Glucose 1-dehydrogenase from Sphingomonadales is an enzyme that oxidizes glucose using a nicotinamide cofactor.

Target sequence: MAGMLSDKVIIVTGAGSGIGEAAARYFADEGACIVAAGRTLASVERVTSDIIAQGGHAIACQADVAVSEDCCAMVARAIEAYGRLNGAFNNAGIDGPLMPAADYPEEAFDQVIATNLKGVWNSMRFQIPAMLEGGGGSIVNNASGLSEVGQFNMVAYCGAKAGVLGLTRGAALDYGARGIRVNALSPGVIETPMMTGQMEAHPELREMLLARHPIGRLGSPKEIARAAAWMLSDGSSFMLGANVALDGGYVAL

The binder is a nanobody, numbered sequentially along its chain rather than by an antibody convention.

Starting sequence: QVQLVETGGGLVQPGGSLRLSCTASGFIFESYWMNWVRQAPGKGLEWLSGIFDAFGLISYADSVKGRFTISRDNAKNTLYLQMNSLQPDDTAVYFCARERIGIFGDDDDVENYWGQGTQVTVSS

Predicted complex (target, then binder):
Amino acid sequence: MAGMLSDKVIIVTGAGSGIGEAAARYFADEGACIVAAGRTLASVERVTSDIIAQGGHAIACQADVAVSEDCCAMVARAIEAYGRLNGAFNNAGIDGPLMPAADYPEEAFDQVIATNLKGVWNSMRFQIPAMLEGGGGSIVNNASGLSEVGQFNMVAYCGAKAGVLGLTRGAALDYGARGIRVNALSPGVIETPMMTGQMEAHPELREMLLARHPIGRLGSPKEIARAAAWMLSDGSSFMLGANVALDGGYVAL
Amino acid sequence: QVQLVETGGGLVQPGGSLRLSCTASGFIFESYWMNWVRQAPGKGLEWLSGIFDAFGLISYADSVKGRFTISRDNAKNTLYLQMNSLQPDDTAVYFCARERIGIFGDDDDVENYWGQGTQVTVSS
């Protein structure tokens, strides 16, 4: 049976752990050819080796989305390996330090903006021409519930993730008629291996995080991966410039 | 470069008190979960207490609850442990430890750092 993403060539950024790793694995299970990109080569090589061992198609790419040349190279690798680019899940991101807005260190602010906001634009600016050459495509930008609501001590993150919605809408309008869809996915808090370890060590953290999710639990990386896969597939063909909340009720409060 | 330097250890009689300090440098101190951990002679590491200002979280191991108080001064990049009602079983090397929390981002670089430790000896 053909998978949802059969024969699609998809770049996943931030693919070495968490949501990005789950996405790369799930997309490959759904028939995609993967470029797994991340700042730590060993981490993305582990993910791609596992995909290949299970009969999938993947290559690893060491890349920092804040660096324009790295974003160019990711697309070049997709074309070199697979001859085309059909989609991207722009997932790379960092939290930054937790500080009140007026005390937020300027260098840290710049780093959050460079990765979480500019990095999404850097990624799209090279992905889009390649998709146009191939007759279209689909881009999913990983935003956050903090694209819609705020969080104490996270002014740079909130600004960047709200800005991702703007990038998404702008790119969607510029290229929708030419067959490229651009949409945002906004997760709540996702139980990654790092988060699980910290919640086991600090039960009060778990209680605080659960209180923010009316559904009564954190999300899983695979739940986000499944939604991103559908948004990359032909099944979401009428979606353009959307922000899809997948957050257990986080922003509904 | 991350540095954590513990001070304030020493010899104290049973029932006595000590205040440990840990001076931090090389990172944005208040953005991290800061912890006290100890290692008694011939034993493994025992987590004692942690504090994370950004979420208002403070926690204690049952073994020290009510006797030890963790606090921090973010302006001085200093973590404190006030230890009261000390007993011989509290004899250990005490370490300050930094722990990063990644809530929303997908950071690949998560590092825990430890200081060199300070000796606390409780004996008559």
């Amino acid at each position: 049976m053909a998978g949802m993403l059969s024969d699609k060539v998809i770049i996943v950024t931030g693919a070495g752990s968490g949501i990005g790793e789950a996405a790369a694995r799930y997309f490959a299970d759904e028939g995609a050819c993967i470029v797994a990109a991340g700042r730590t080569l060993a981490s993305v090589e582990r993910v791609t080796s596992d995909i290949i061992a299970q009969g999938g198609h993947a290559i690893a790419c060491q890349a920092d989305v804040a660096v324009s040349e790295d974003c160019c190279a990711m697309v070049a690798r997709a074309i070199e390996a697979y001859g085309r680019l059909n989609g991207a899940f722009n997932n790379a991101g960092i939290d930054g330090p937790l500080m009140p807005a007026a005390d937020y260190p300027e260098e840290a602010f710049d780093q959050v903006i460079a990765t979480n906001l500019k990095g999404v634009w850097n990624s799209m600016r090279f992905q889009i021409p390649a998709m146009l050459e191939g007759g279209g495509g689909s881009i999913v930008n990983n935003a956050s519930g903090l694209s819609e609501v705020g969080q104490f001590n996270m002014v740079a993150y909130c600004g960047a993730k709200a800005g991702v919605l703007g990038l998404t809408r702008g790119a969607a309008l510029d290229y929708g008629a030419r067959g490229i869809r651009v949409n945002a996915l906004s997760p709540g808090v996702i139980e990654t291996p790092m988060m699980t370890g910290q919640m086991e060590a600090h039960p009060e953290l778990r209680e605080m995080l659960l209180a923010r999710h009316p559904i009564g639990r954190l999300g899983s990386p695979k739940e986000i991966a499944r939604a991103a896969a559908w948004m990359l597939s032909d099944g979401s063909s009428f979606m353009l410039g959307a922000n899809v909340a997948l957050d257990g009720g986080y922003v509904a409060l | 470069q991350v540095q954590l330097v513990e001070t304030g250890g020493g010899l104290v009689q049973p029932g006595g008190s000590l205040r440990l300090s840990c001076t931090a440098s090389g990172f944005i101190f208040e953005s991290y979960w800061m912890n006290w951990v100890r290692q008694a002679p011939g034993k493994g590491l025992e987590w004692l207490s942690g504090i994370f200002d950004a979420f208002g979280l403070i926690s204690y191991a049952d073994s020290v609850k009510g006797r030890f108080t963790i606090s921090r001064d973010n302006a001085k990049n200093t973590l404190y442990l006030q230890m009261n009602s000390l007993q011989p079983d509290d004899t250990a090397v005490y370490f300050c430890a930094r722990e990063r929390i990644g809530i929303f981002g997908d950071d690949d670089d998560v590092e825990n750092y430890w200081g060199q430790g300070t000796q606390v000896t409780v004996s008559s």

The site includes a target loop from G93 to P100, hydrophobic side chains such as L146, M154 and V189, and a largely helical stretch from M194 to L209. The nanobody's CDR1 lies mainly against the loop, CDR2 spans the loop and the helical stretch, and CDR3 reaches the hydrophobic group. All structures and effects on binding described here are computed, not measured. Each variant is made from the best design so far, called the working design.

## Variant 1: I103L

Relative to the starting design, I103L makes the predicted interaction with the target stronger. In CDR3, isoleucine packs against target V189 and M195 and forms a backbone hydrogen bond to target D95. Leucine keeps that bond but gives up the packing, and binder W33 loses its bond to target H202. These contacts do not explain the gain. I103L is carried forward.

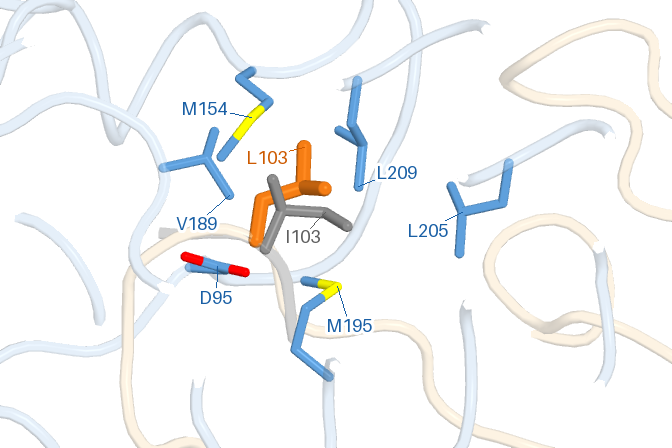
I103L beside target D95, V189 and M195, with the old side chain gray, the new one orange and target residues blue. Throughout, dashed lines are the polar contacts of just the one model drawn; the text follows the consensus of the predictions, so the two can differ.

## Variant 2: E99H

Next to the working design, the E99H variant is predicted to bind worse. The CDR3 glutamate hydrogen-bonds to target H202, whereas histidine only grazes target Q198. The nanobody shifts, and its F104 and G105 lose their backbone bonds to target D95. The glutamate, which is retained, may therefore help hold the whole loop in register.

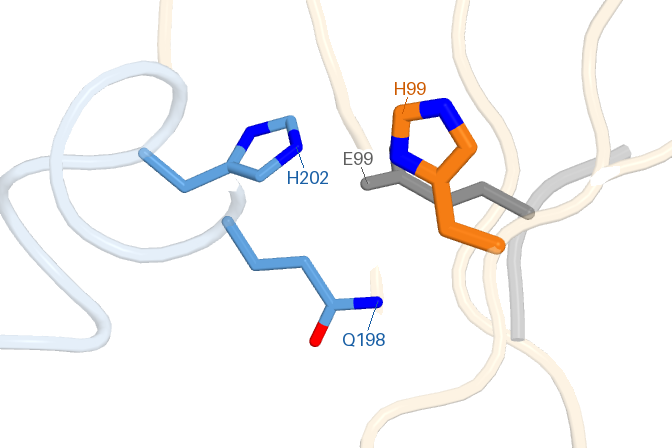
E99H with target Q198 and H202.

## Variant 3: F55I+I58E

The binder bearing F55I+I58E is expected to stick less well than the working design. In CDR2, F55 lies against target L98, L205 and M208, of which isoleucine keeps only M208. Binder position 58 remains peripheral, while CDR3 loses bonds to target S17, R39 and D95. Reduced hydrophobic contact is a plausible cause, but neither mutation is tested alone. Both are dropped.

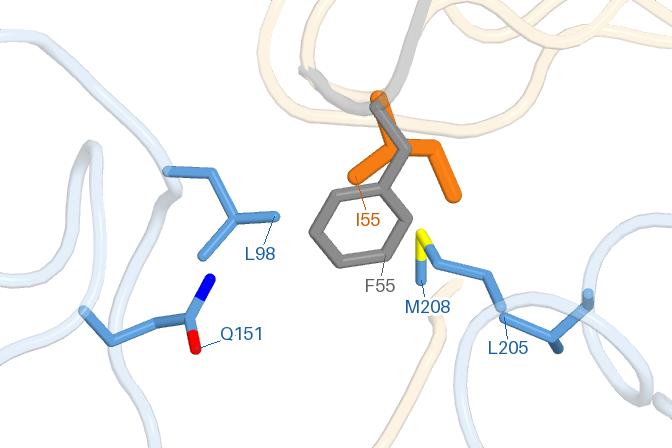
F55I with target L98, L205 and M208.

## Variant 4: I28L

I28L leaves the modelled interaction about as strong as in the working design. This CDR1 position rests on target P97 and M99, and leucine also reaches P105. The nonpolar patch seems to accept either isomer, and isoleucine stays.

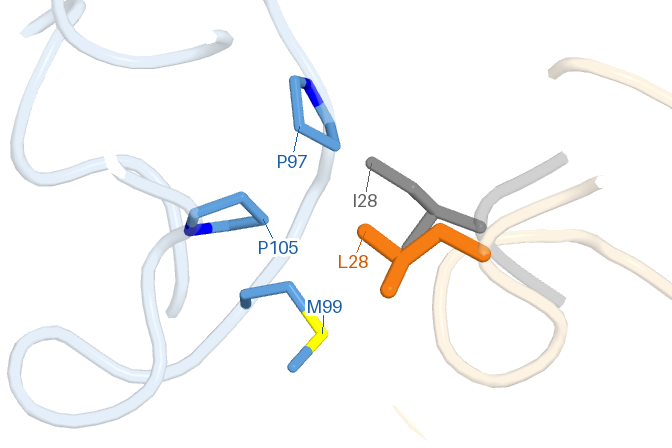
I28L with target P97, M99 and P105.

## Variant 5: F104H+G105Y

Compared with the working design, the F104H+G105Y variant is predicted to bind far worse. Binder F104 normally sits among target L146, M154, Y157 and V189, and both CDR3 positions bond to target D95 through their backbones. The variant cannot be placed reliably, so its contacts are unknown. Histidine may be too polar for the pocket, or tyrosine too large to replace glycine. Neither is kept.

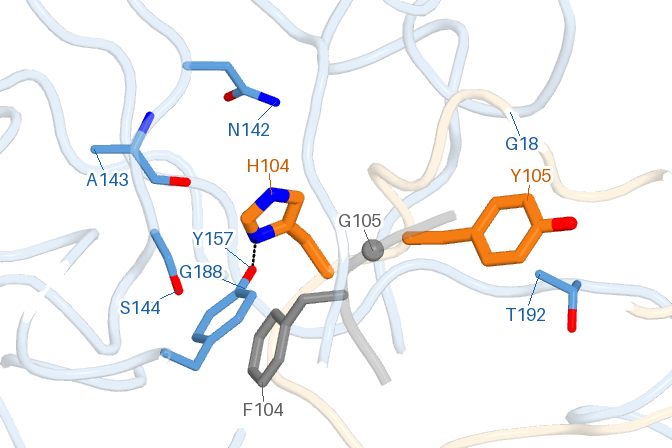
F104H+G105Y with target S144, Y157, G188 and T192.

## Variant 6: A54N+D106N

With A54N+D106N, the binder is expected to hold the target less well than the working design. In CDR2, N54 keeps contact with target L98 and adds packing against N153. In CDR3, D106 hydrogen-bonds to target S17, R39 and G93, and the neutral asparagine loses all these bonds. That loss may outweigh any benefit in CDR2, although the effects are not separated. The pair is discarded.

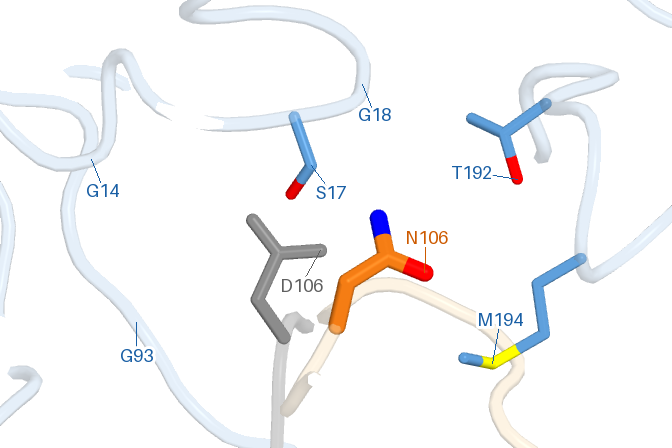
D106N with target S17, G18 and G93.

## Variant 7: G102R

Relative to the working design, G102R makes the computed interaction neither stronger nor weaker. The CDR3 glycine hardly meets the target, while arginine lies against target M194 and forms a backbone bond to Q198. Binder R100 loses its own bond to that glutamine, so the bond is in effect relocated. Glycine stays.

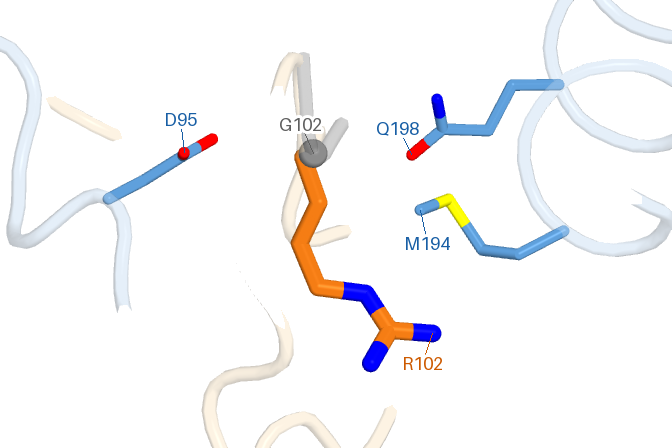
G102R with target D95, M194 and Q198.

## Variant 8: E30M+F55L

The E30M+F55L variant and the working design are predicted to bind about equally well. In CDR1, methionine keeps the contact with target M99 and extends to P100. In CDR2, leucine holds target L98 and M208 but lets go of L205. A gain and a loss could be cancelling, and the pair is not adopted.

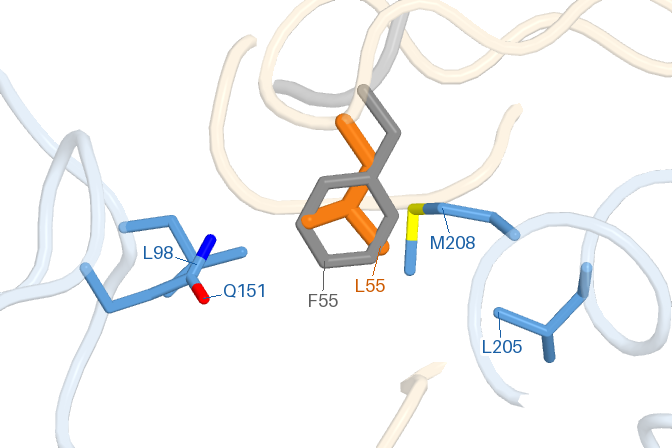
F55L with target L98, L205 and M208.

## Variant 9: W33Y+F55L

The binder bearing W33Y+F55L is expected to stick better than the working design. In CDR1, W33 packs against target H202 and L205; tyrosine gives up L205 but adds a hydrogen bond to the histidine. Binder L55 again touches target L98 and M208, and the backbone bond to target Q198 passes from binder R100 to G102. The tyrosine hydroxyl plausibly suits this polar spot, but W33Y is never tested alone. Both mutations join I103L in the working design.

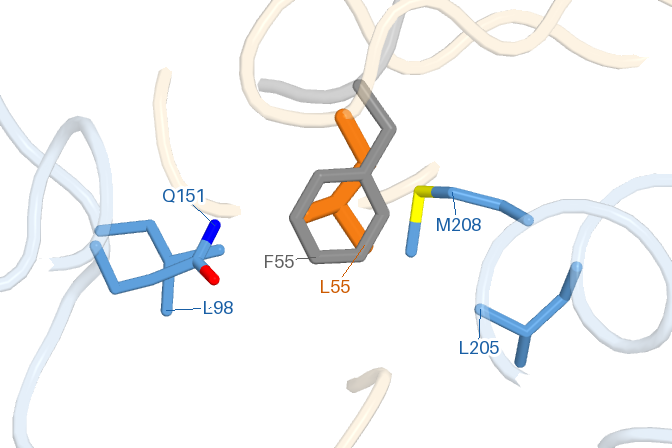
F55L with target L98, Q151, L205 and M208.

## Variant 10: D108P

D108P leaves the predicted interaction about level with that of the working design. The CDR3 aspartate forms a salt bridge with target R39, and proline packs against the same arginine instead. The charge pair appears dispensable, perhaps because its attraction is offset by the cost of shedding water. Aspartate is retained.

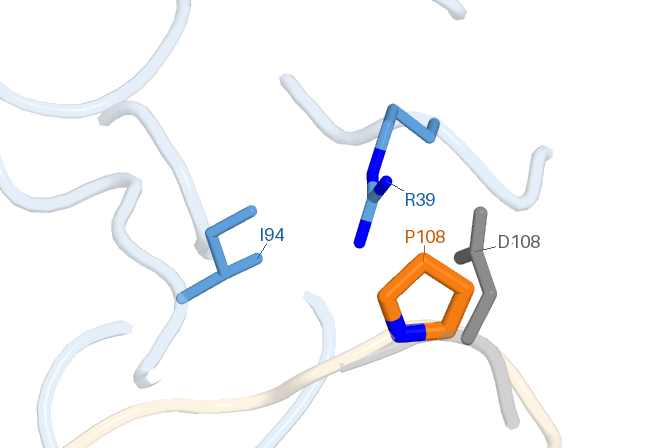
D108P with target R39 and I94.

## Variant 11: R100A+G105T

Next to the working design, the R100A+G105T variant is computed to bind worse. In CDR3, position 100 only brushes target Q198 with either side chain. Threonine adds hydrogen bonds to target D95 and packs against G93, I94, D95 and Y157. Its neighbors rearrange, however: binder D106 trades bonds to target S17 and G93 for one to G18. The cost could lie in this rearrangement or in removing the arginine, and both mutations are dropped.

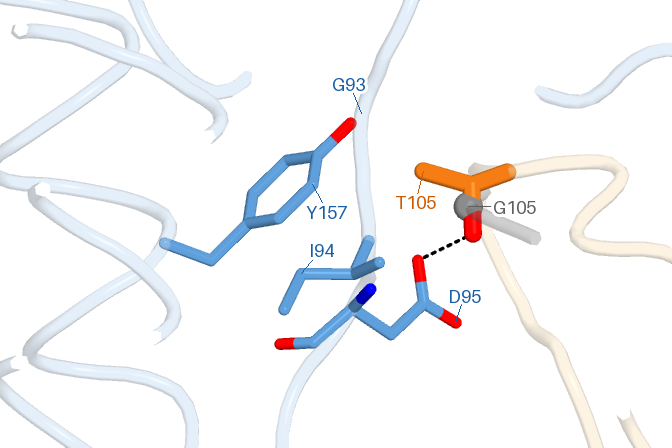
G105T with target G93, I94, D95 and Y157.

## Variant 12: F52W

The binder carrying F52W is expected to stick far less well than the working design. Both rings at this CDR2 position rest on target L98, so the contacts do not account for the drop. The larger indole may be hard to accommodate. Phenylalanine stays.

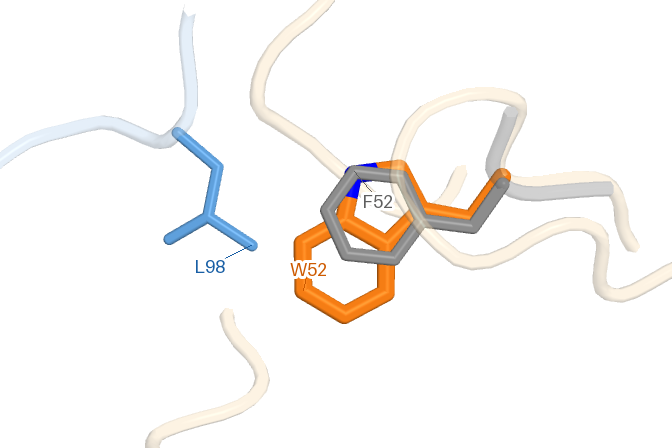
F52W with target L98.

## Variant 13: G102R

Relative to the working design, which now includes Y33 and L55, G102R again makes little predicted difference. Arginine adds contact with target M194 and preserves glycine's backbone bond to Q198. Losses elsewhere, at target S17, P97 and L98, may offset the addition. It is not adopted.

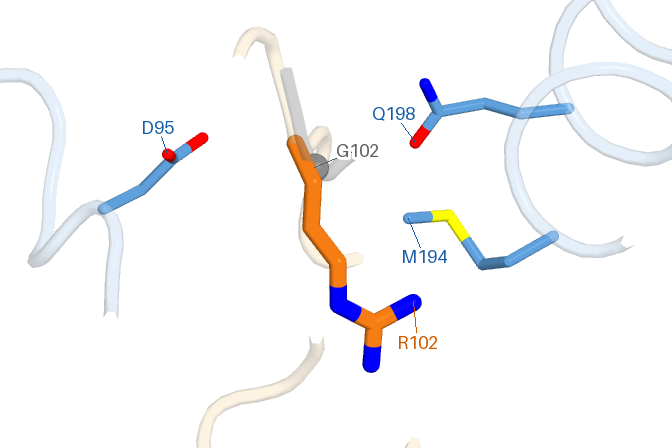
G102R beside target D95, M194 and Q198.

## Variant 14: I28L+G105T

The I28L+G105T variant is modelled to bind about as well as the working design. Leucine again reaches target P105, and threonine again adds bonds to target D95. Binder D106 gains bonds to target G18 and T192, while CDR3 loses those to target G93 and G96. Threonine is thus tolerated in this pairing, apparently exchanging one polar network for another. Neither mutation is kept.

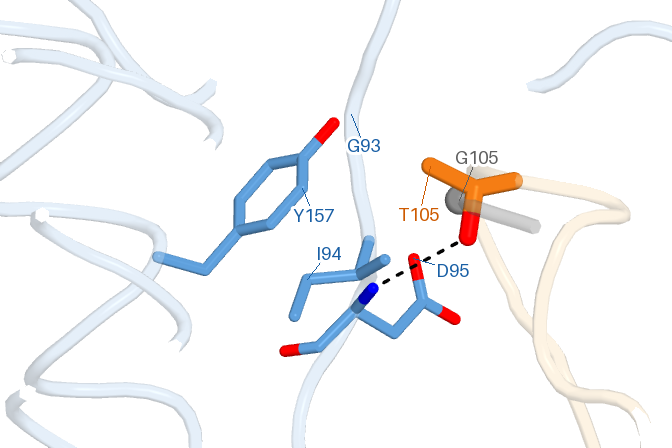
G105T beside target G93, I94, D95 and Y157.

## Variant 15: L55Y

With L55Y, the binder is predicted to hold the target less well than the working design. Tyrosine keeps leucine's contacts with target L98 and M208, and adds packing and hydrogen bonds at Q151 and F152. The extra contacts do not explain the decline, though burying a hydroxyl may cost more than its bonds return. Leucine remains.

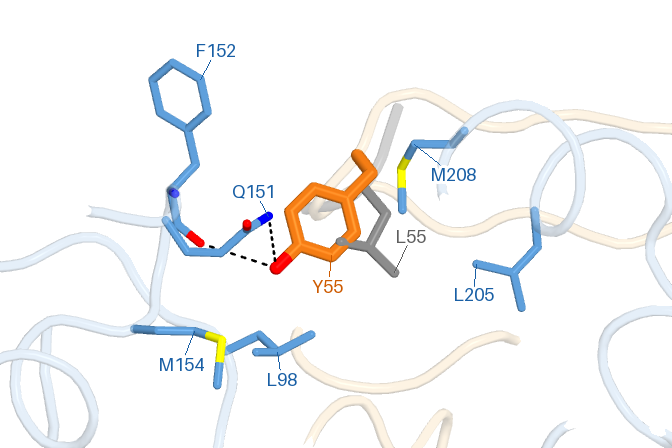
L55Y with target L98, Q151, F152 and M208.

## Variant 16: L103Y

Relative to the working design, L103Y makes the computed interaction much weaker. Tyrosine preserves the backbone bond to target D95 and reaches Q151, M154, L205, M208 and L209. Meanwhile binder I28, L57 and D107 lose contacts with target P97, L205 and G96, respectively. Losses in every CDR suggest that the bulky ring disturbs how the nanobody sits. The mutation is discarded.

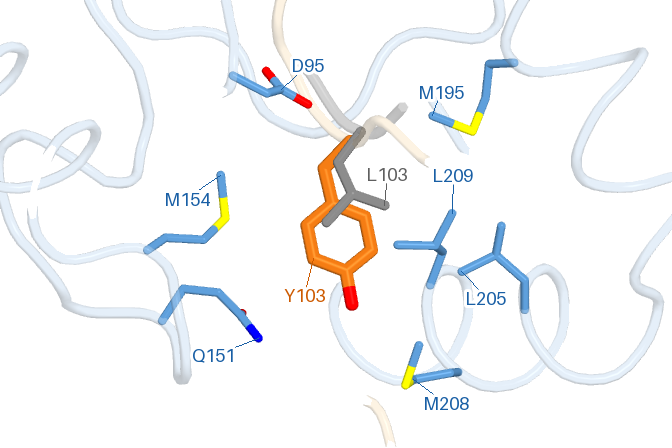
L103Y with target D95, Q151, M154, L205, M208 and L209.

## Variant 17: E30M

Next to the working design, the E30M variant is predicted to bind better. Glutamate packs only against target M99, whereas methionine also covers P100, and binder S59 gains contact with target E204. An uncharged, flexible side chain probably suits the methionine and proline surface. Its neutral result alongside F55L suggests that the benefit was masked there or depends on the surrounding sequence. E30M is kept.

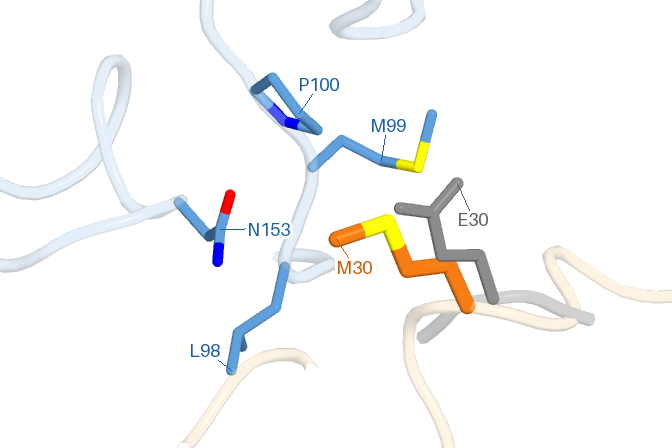
E30M with target L98, M99, P100 and N153.

## What the target favors

The best design carries E30M+W33Y+F55L+I103L. Its interface is modelled with confidence, and its predicted binding is far better than that of the starting nanobody.

Final sequence: QVQLVETGGGLVQPGGSLRLSCTASGFIFMSYYMNWVRQAPGKGLEWLSGIFDALGLISYADSVKGRFTISRDNAKNTLYLQMNSLQPDDTAVYFCARERIGLFGDDDDVENYWGQGTQVTVSS

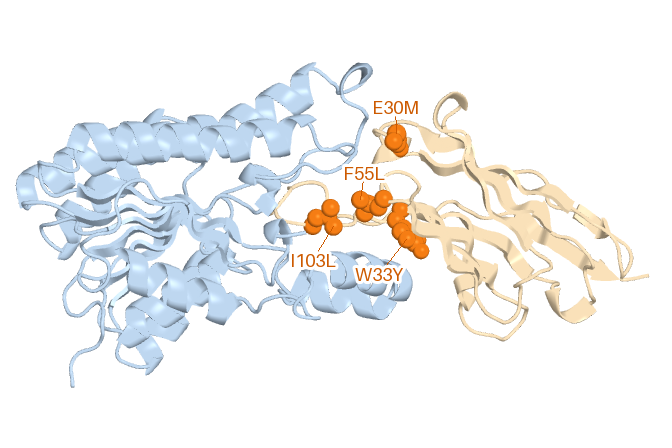
The final complex, with the target pale blue, the binder pale orange and side chains that differ from the start as orange spheres.

The predictions favor a CDR3 whose backbone at positions 103 to 105 bonds to target D95, with leucine at 103 and glutamate at 99, the latter facing target H202. They also support keeping binder F104 in its hydrophobic pocket, a small residue at 105 and aspartate at 106, although this evidence comes from paired mutations. In the other loops they favor methionine at binder position 30, phenylalanine at 52, and tyrosine at 33 combined with leucine at 55. Binder positions 28, 102 and 108 tolerate the replacements tried.

The predictions disfavor histidine at binder position 99 and added aromatic bulk, whether tryptophan at 52 or tyrosine at 55 or 103. At this site, a side chain that touches more of the target can still weaken the expected binding.